# Designing a minibinder for lipoprotein LppJ

Our target is the lipoprotein LppJ from Mycobacterium.

Target sequence: MVVGRLHPGPGDTLDNPGDRASDAASLAQVITSAKQVVGVADLRAITAGYSLVSCKDQDAPPYQGAIYMNFALPADAHADGYFGFVAAKLVGQGWTEGRPTTQHVFGKAVAKDGVTALIYPDHTDRPIGVLRLYGQCRNMNNHRRDAAVWTDVTGEFTRNP

Starting binder: MRRIKMTRKEAYELASRHYTPEQIERLLGAPLEEAVSSLARERGITLSAAFFIITLALKEAKRRAAA

Structure prediction before any mutation:
């Protein structure tokens, strides 16, 4: 698996990204992209979390925004075809399918505008899917002393008052 | 947006009580989701919280292996 090295930039620009992102921009990028995925694929989010994750093997700049979401599969969905259907809907909306993922044989990887989404069934027989979504590696702020490792963003993917 | 107060050091220490450094280094691909599920169940936290805790533990394990 290449979680900490998903889509390292061409020419290995990790130490000097061109357009640097603020913490707010890193968050906004992945929230917006995750909302597009949820809307296009009609995912039923159960929980979602956000963190800034280092793009390097060690916890050091640059950072990327990251979403981890669980969603409910439709009652009649079969994992051997459902994730292909989800990927096809995203491709129809301008996402590009990447190489097969290592998380699950039915898993899909799609990318758009520097954002990568990995979509695959939970490792159990429960009707649960996982969306992992990663932004661009442009945040050069130091996050090693952040007081929180995780932010609950479930409310971003449900109707709010 | 709700935030859970836990430092990165505390996250590594929590994960390390459940997994050896060797197990953490092997958490790639399918074993990662098993570890996430187990930590979430054992500690009563969400799967997303467990995922980010384990992700930090992986990076600390790689730092220690590189030292």
């Amino acid at each position: 698996m290449v979680v900490g090295r998903l889509h390292p930039g061409p020419g290995d620009t990790l130490d000097n990204p061109g357009d640097r992102a603020s913490d707010a921009a890193s968050l906004a990028q992945v929230i917006t992209s995750a909302k597009q995925v949820v809307g296009v694929a009609d995912l039923r989010a159960i929980t979602a979390g956000y963190s800034l994750v280092s793009c390097k093997d060690q916890d050091a700049p640059p950072y990327q925004g990251a979403i981890y979401m669980n969603f409910a599969l439709p009652a009649d969905a079969h994992a051997d075809g459902y994730f292909g259907f989800v990927a096809a809907k995203l491709v129809g909306q301008g996402w590009t399918e990447g190489r097969p993922t290592t998380q699950h044989v039915f898993g899909k990887a799609v990318a758009k505008d520097g954002v990568t989404a990995l979509i695959y069934p939970d490792h159990t027989d429960r009707p649960i899917g996982v969306l992992r979504l990663y932004g661009q590696c442009r945040n050069m702020n130091n996050h090693r002393r952040d007081a929180a490792v995780w932010t609950d963003v479930t409310g971003e993917f449900t109707r709010n008052p | 947006m709700r935030r859970i107060k836990m430092t990165r050091k505390e996250a590594y220490e929590l994960a390390s009580r459940h997994y050896t450094p060797e197990q953490i280094e092997r958490l790639l691909g399918a074993p990662l989701e098993e570890a996430v599920s187990s930590l979430a169940r054992e500690r009563g936290i969400t799967l997303s919280a467990a995922f980010f805790i384990i992700t930090l533990a992986l990076k600390e394990a790689k730092r220690r292996a590189a030292a």

Every structure and every change in binding we discuss is a computed prediction, not a measurement.

## 1. T46→S

We begin in the loop before the binder's fourth helix, where T46 only grazes the target's W150. With serine there, the variant scores above the start and becomes the best design so far.

S46 rests against target T47, and binder E33 trades a hydrogen bond with target Y68 for one with H104. Dropping a methyl group may let the loop settle closer.

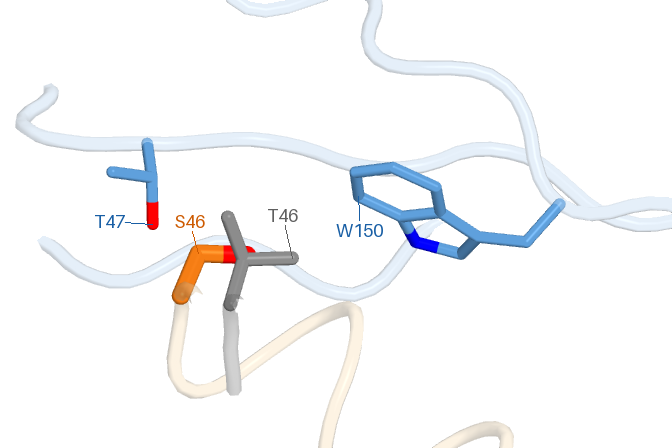
T46→S near target T47 and W150, with the old side chain gray, the new one orange and target residues blue. Only one of the repeated predictions is pictured each time, with dashes for its possible hydrogen bonds; only those that persist from model to model count as bonds in the text.

## 2. K5→R and M6→Y

Now to the binder's strand, where K5 lies against target A147 and M6 pairs its backbone with A148. The double mutation is predicted to impair binding severely.

Yet the pairing survives, and R5 even reaches target V149. The local contacts don't explain the drop.

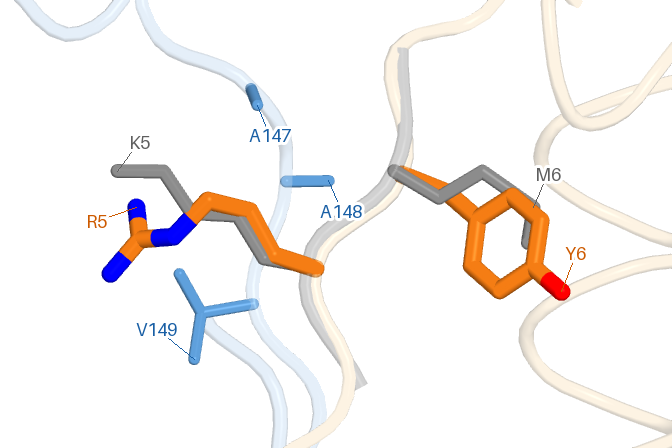
K5→R and M6→Y beside target A147, A148 and V149.

## 3. F52→N

F52, on the binder's fourth helix, nestles among target S51, A148, V149 and W150. Asparagine here scores far below the best design so far.

No reliable binding arrangement emerges. A small polar amide probably cannot replace a broad ring on this largely nonpolar patch.

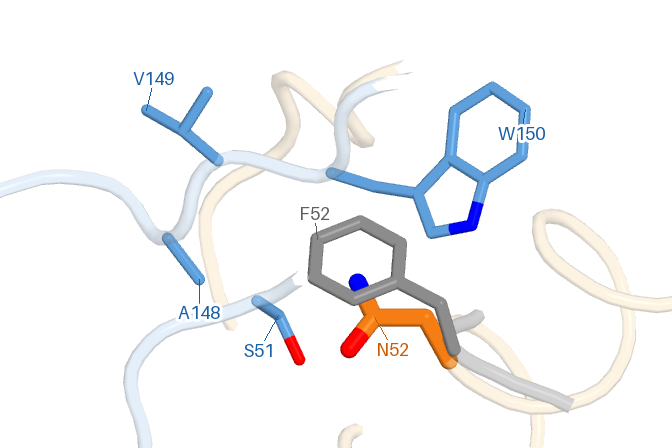
F52→N overlaid on the earlier design's pose, with target S51, A148, V149 and W150.

## 4. L47→N and K59→L

On the same helix, L47 leans on target N70, while K59 brushes S54 and D59. This variant is expected to be a weaker binder.

N47 hydrogen-bonds to target N70, and L59 meets target D57, Q58 and D59. But the binder shifts, losing backbone bonds to target W150 and D152. Those losses may outweigh the new contacts, and leucine seems poorly suited to acidic neighbors.

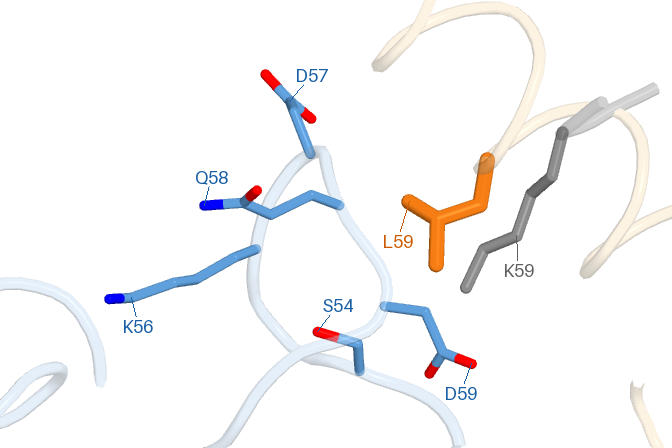
K59→L beside target S54, K56, D57, Q58 and D59.

## 5. F51→Y and F52→L

Next, two adjacent rings: binder F51 sits against target Y68 and R132, and F52 covers the patch around W150. By the score, the variant is far inferior.

Y51 adds hydrogen bonds to target R132 and Y134, but L52 keeps only W150 of its former partners. That lost packing is the likelier culprit, though the mutations come together.

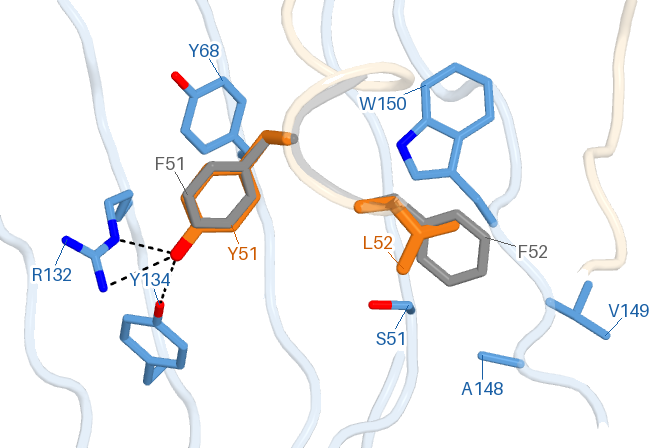
F51→Y and F52→L with target S51, Y68, R132, Y134, A148, V149 and W150.

## 6. E33→L and F52→W

E33, on the binder's third helix, hydrogen-bonds to target H104 and touches Y120; F52 again lies by target W150. Predicted binding is greatly impaired.

The model cannot place this binder with confidence. Leucine cannot make glutamate's hydrogen bonds, and tryptophan may be too large, so either could be responsible.

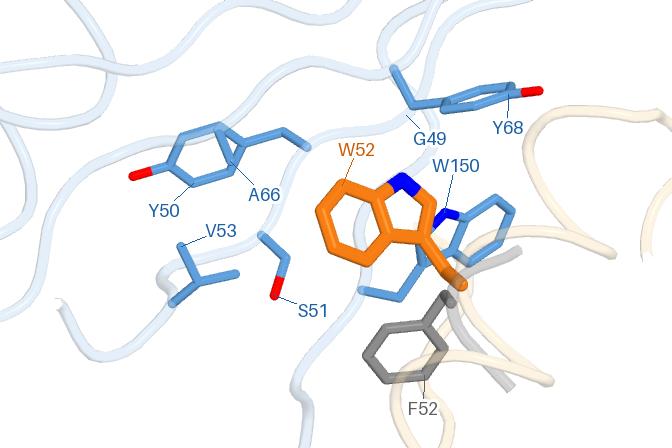
F52→W among target G49, Y50, S51, V53, A66, Y68 and W150.

## 7. E33→L and F51→L

Here leucines replace both binder E33, the partner of target H104, and F51, which contacts target Y68 and R132. The result scores far below the best design so far.

Again the placement is uncertain. Removing a polar anchor and a flat ring at once may leave too little to hold these helices on the target.

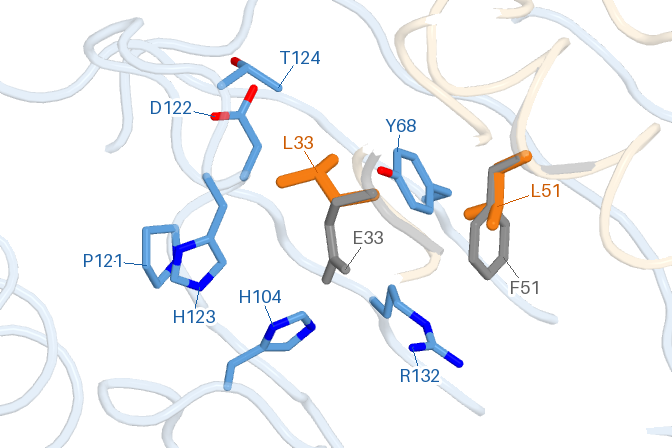
E33→L and F51→L overlaid on the earlier design's pose, near target Y68, H104, H123 and R132.

## 8. R2→K and F51→Y

Binder R2 makes a backbone hydrogen bond with target D152, and F51 lies against Y68 and R132. These mutations are predicted to improve binding, and we carry both forward with S46.

K2 preserves the backbone bond. Y51 retains the ring's packing and hydrogen-bonds to target R132 and Y134, while binder E33 switches from H104 back to Y68. A hydroxyl reaching polar neighbors is a plausible benefit, although this variant doesn't isolate it.

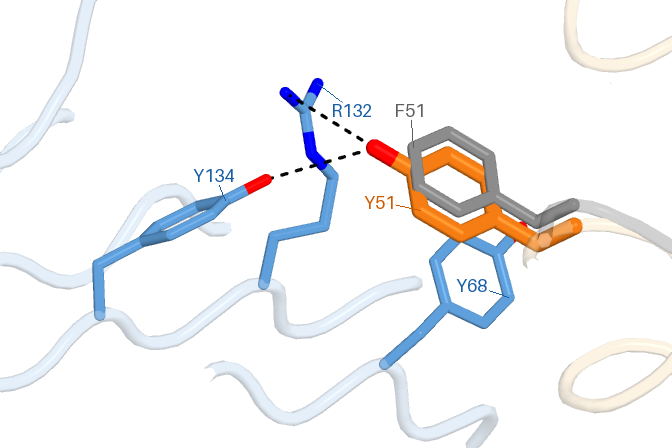
F51→Y with target Y68, R132 and Y134.

## 9. K2→R and Y19→F

Binder K2, bonded through its backbone to target D152, returns to arginine. Y19, in a binder loop, has no lasting target contact. The variant scores about level, so we keep our current design.

R2 adds a salt bridge to D152 and F19 stays out of contact, while binder Y51 loses its bond to target Y134. These changes may be minor, or may cancel.

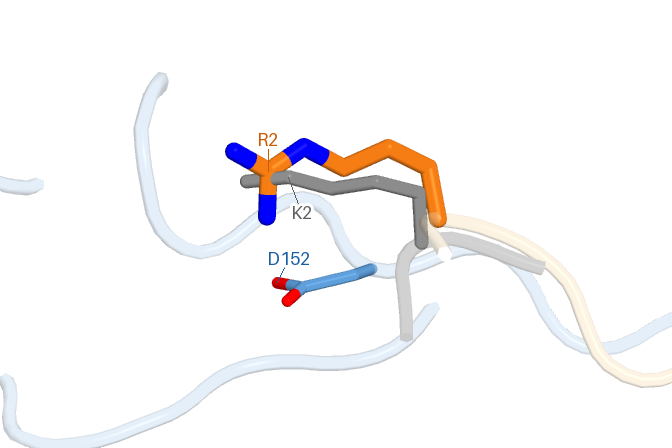
K2→R beside target D152.

## 10. K2→R and E42→K

Arginine again replaces binder K2 opposite target D152, now with a charge reversal at E42, a third-helix residue without a steady target partner. Predicted binding is essentially unchanged.

The backbone bond persists, and K42 finds no lasting contact. Position 2 seems content with either basic residue, which points toward Y51 as the source of the earlier gain.

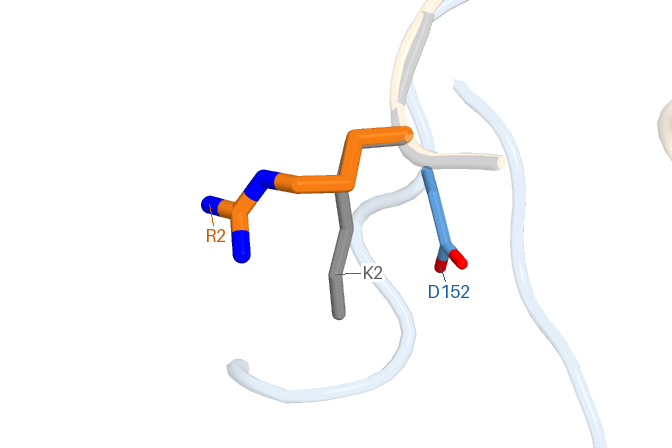
K2→R with target D152.

## 11. S46→T and S48→E

Binder S46 touches target T47. S48, early in the fourth helix, tucks against target A48, Y68 and W150, hydrogen-bonding to W150 and the backbones of G49 and Y68. We expect a much weaker binder from this pair.

T46 merely skims target W150, and E48 replaces that whole network with a bond to target T47. Glutamate is probably too long for the niche, though undoing the first mutation may also contribute.

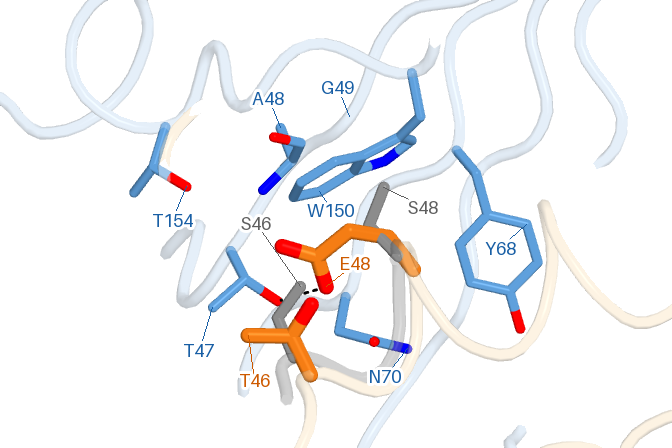
S46→T and S48→E near target T47, A48, G49, Y68 and W150.

## 12. Y51→L

Binder Y51 packs against target Y68 and R132 and hydrogen-bonds to R132 and Y134. Leucine alone puts the score far below the best design so far.

L51 touches only Y68, and binder E33 loses its bonds to target Y68 and Y120. The ring likely provides both a broad contact surface and support for neighboring interactions.

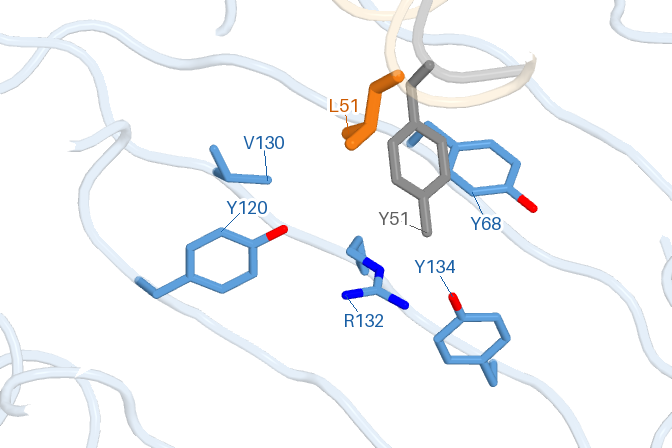
Y51→L among target Y68, Y120, V130, R132 and Y134.

## 13. L28→K

L28, in a binder loop, makes glancing contact with target Q103. Lysine scores much the same and is not kept.

K28 lies more fully against Q103, but this peripheral contact seems to count for little.

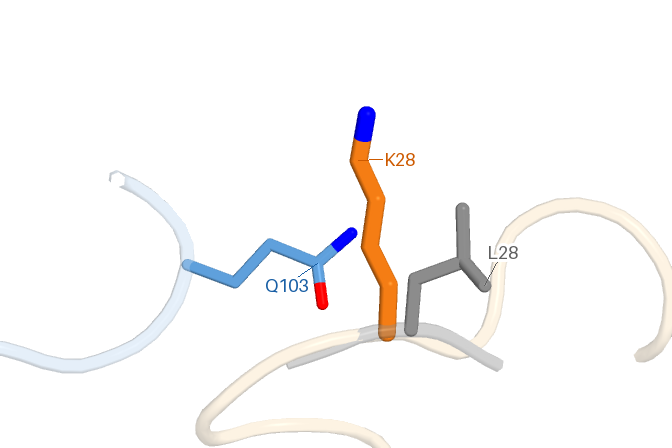
L28→K beside target Q103.

## 14. S37→Q

On the binder's third helix, S37 hydrogen-bonds to target R126. Glutamine neither improves nor impairs predicted binding appreciably.

Q37 keeps that bond, adds another to target D122 and touches T124. Restraining a longer, flexible side chain may offset what the extra contacts offer.

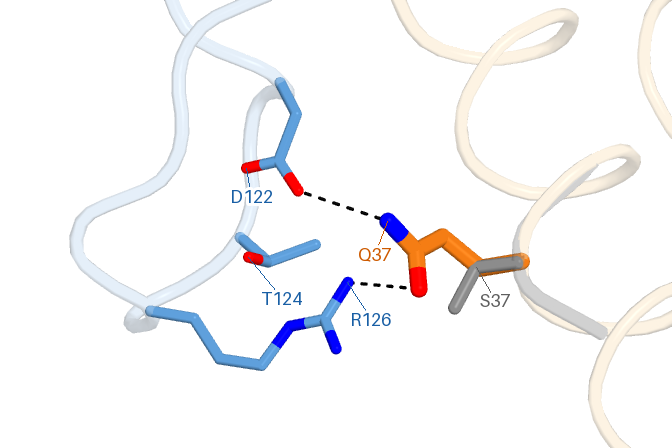
S37→Q with target D122, T124 and R126.

## 15. L47→A

Back on the fourth helix, binder L47 rests on target N70. With alanine, the variant is comparable by the score, and we retain leucine.

A47 only brushes target T47, Y68 and N70, so bulk here appears dispensable.

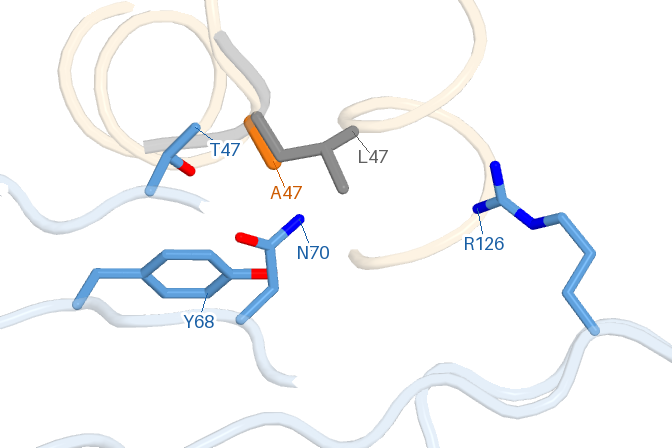
L47→A near target T47, Y68, N70 and R126.

## 16. E33→A

Binder E33 now hydrogen-bonds to target Y68 and Y120 and lies against D122. Alanine is predicted to impair binding sharply.

A33 touches just target H123. Glutamate's reach and ability to accept hydrogen bonds probably matter, consistent with both variants containing L33.

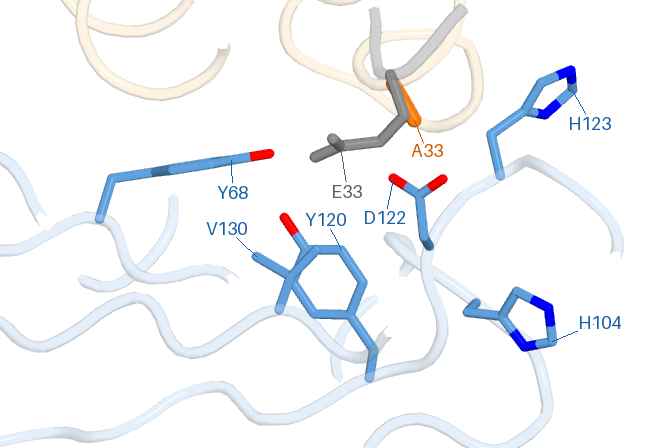
E33→A among target Y68, H104, Y120, D122, H123 and V130.

## 17. M1→Q and Y51→I

The binder's M1 lightly touches target W150 and D152, while Y51 engages Y68, R132 and Y134. This combination is far inferior by the score.

There is no dependable pose to inspect. Given the result with leucine alone, losing the ring at 51 is the natural suspect, but we cannot exclude Q1.

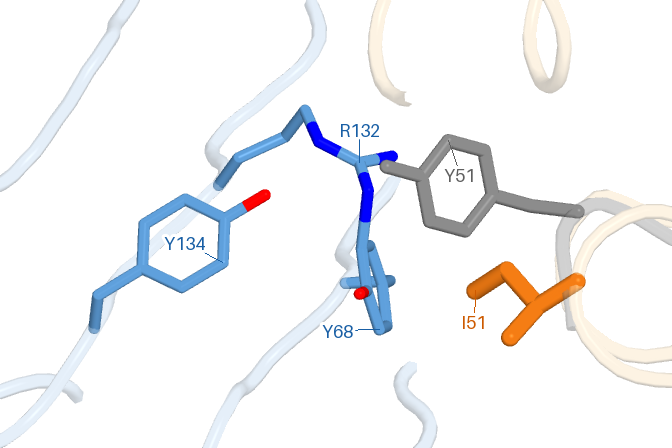
Y51→I with target Y68, R132 and Y134.

## 18. I4→A and L56→W

In the binder's strand, I4 meets target W150 through both packing and a backbone hydrogen bond. L56, on the fourth helix, contacts target A148. The variant is expected to be a far weaker binder.

The binder moves: A4 still touches W150 and W56 meets target V149, but the backbone bonds to W150 and A148 disappear. Shrinking one side chain while enlarging the other may push the strand out of alignment.

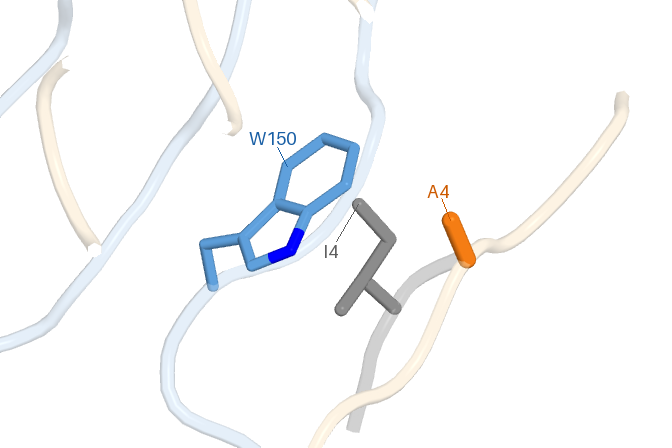
I4→A beside target W150, with the old binder overlaid on the new pose.

## What the predictions favor

The best design overall is variant 8, carrying R2→K, T46→S and F51→Y. It scores far above the start, with a confidently modelled interface.

Final binder: MKRIKMTRKEAYELASRHYTPEQIERLLGAPLEEAVSSLARERGISLSAAYFIITLALKEAKRRAAA

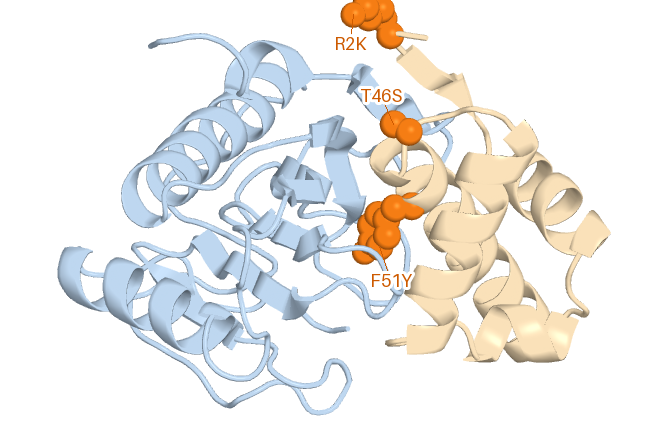
The final complex, with the target pale blue, the binder pale orange and side chains that differ from the start as orange spheres.

The predictions favor a binder strand whose positions 2, 4 and 6 pair with the backbones of target D152, W150 and A148. Beside it, they favor phenylalanine at binder position 52 on the patch around W150, and tyrosine at 51 against target Y68, R132 and Y134. Glutamate at 33 reaches the target's tyrosines, while small serines suit 46 and probably 48.

Binder positions 28, 37 and 47 tolerate some change, and extra contacts at 28 or 37 bring no predicted gain. What this target appears to penalize is losing the rings at 51 or 52, making 33 nonpolar, crowding 48, or disturbing the strand pairing.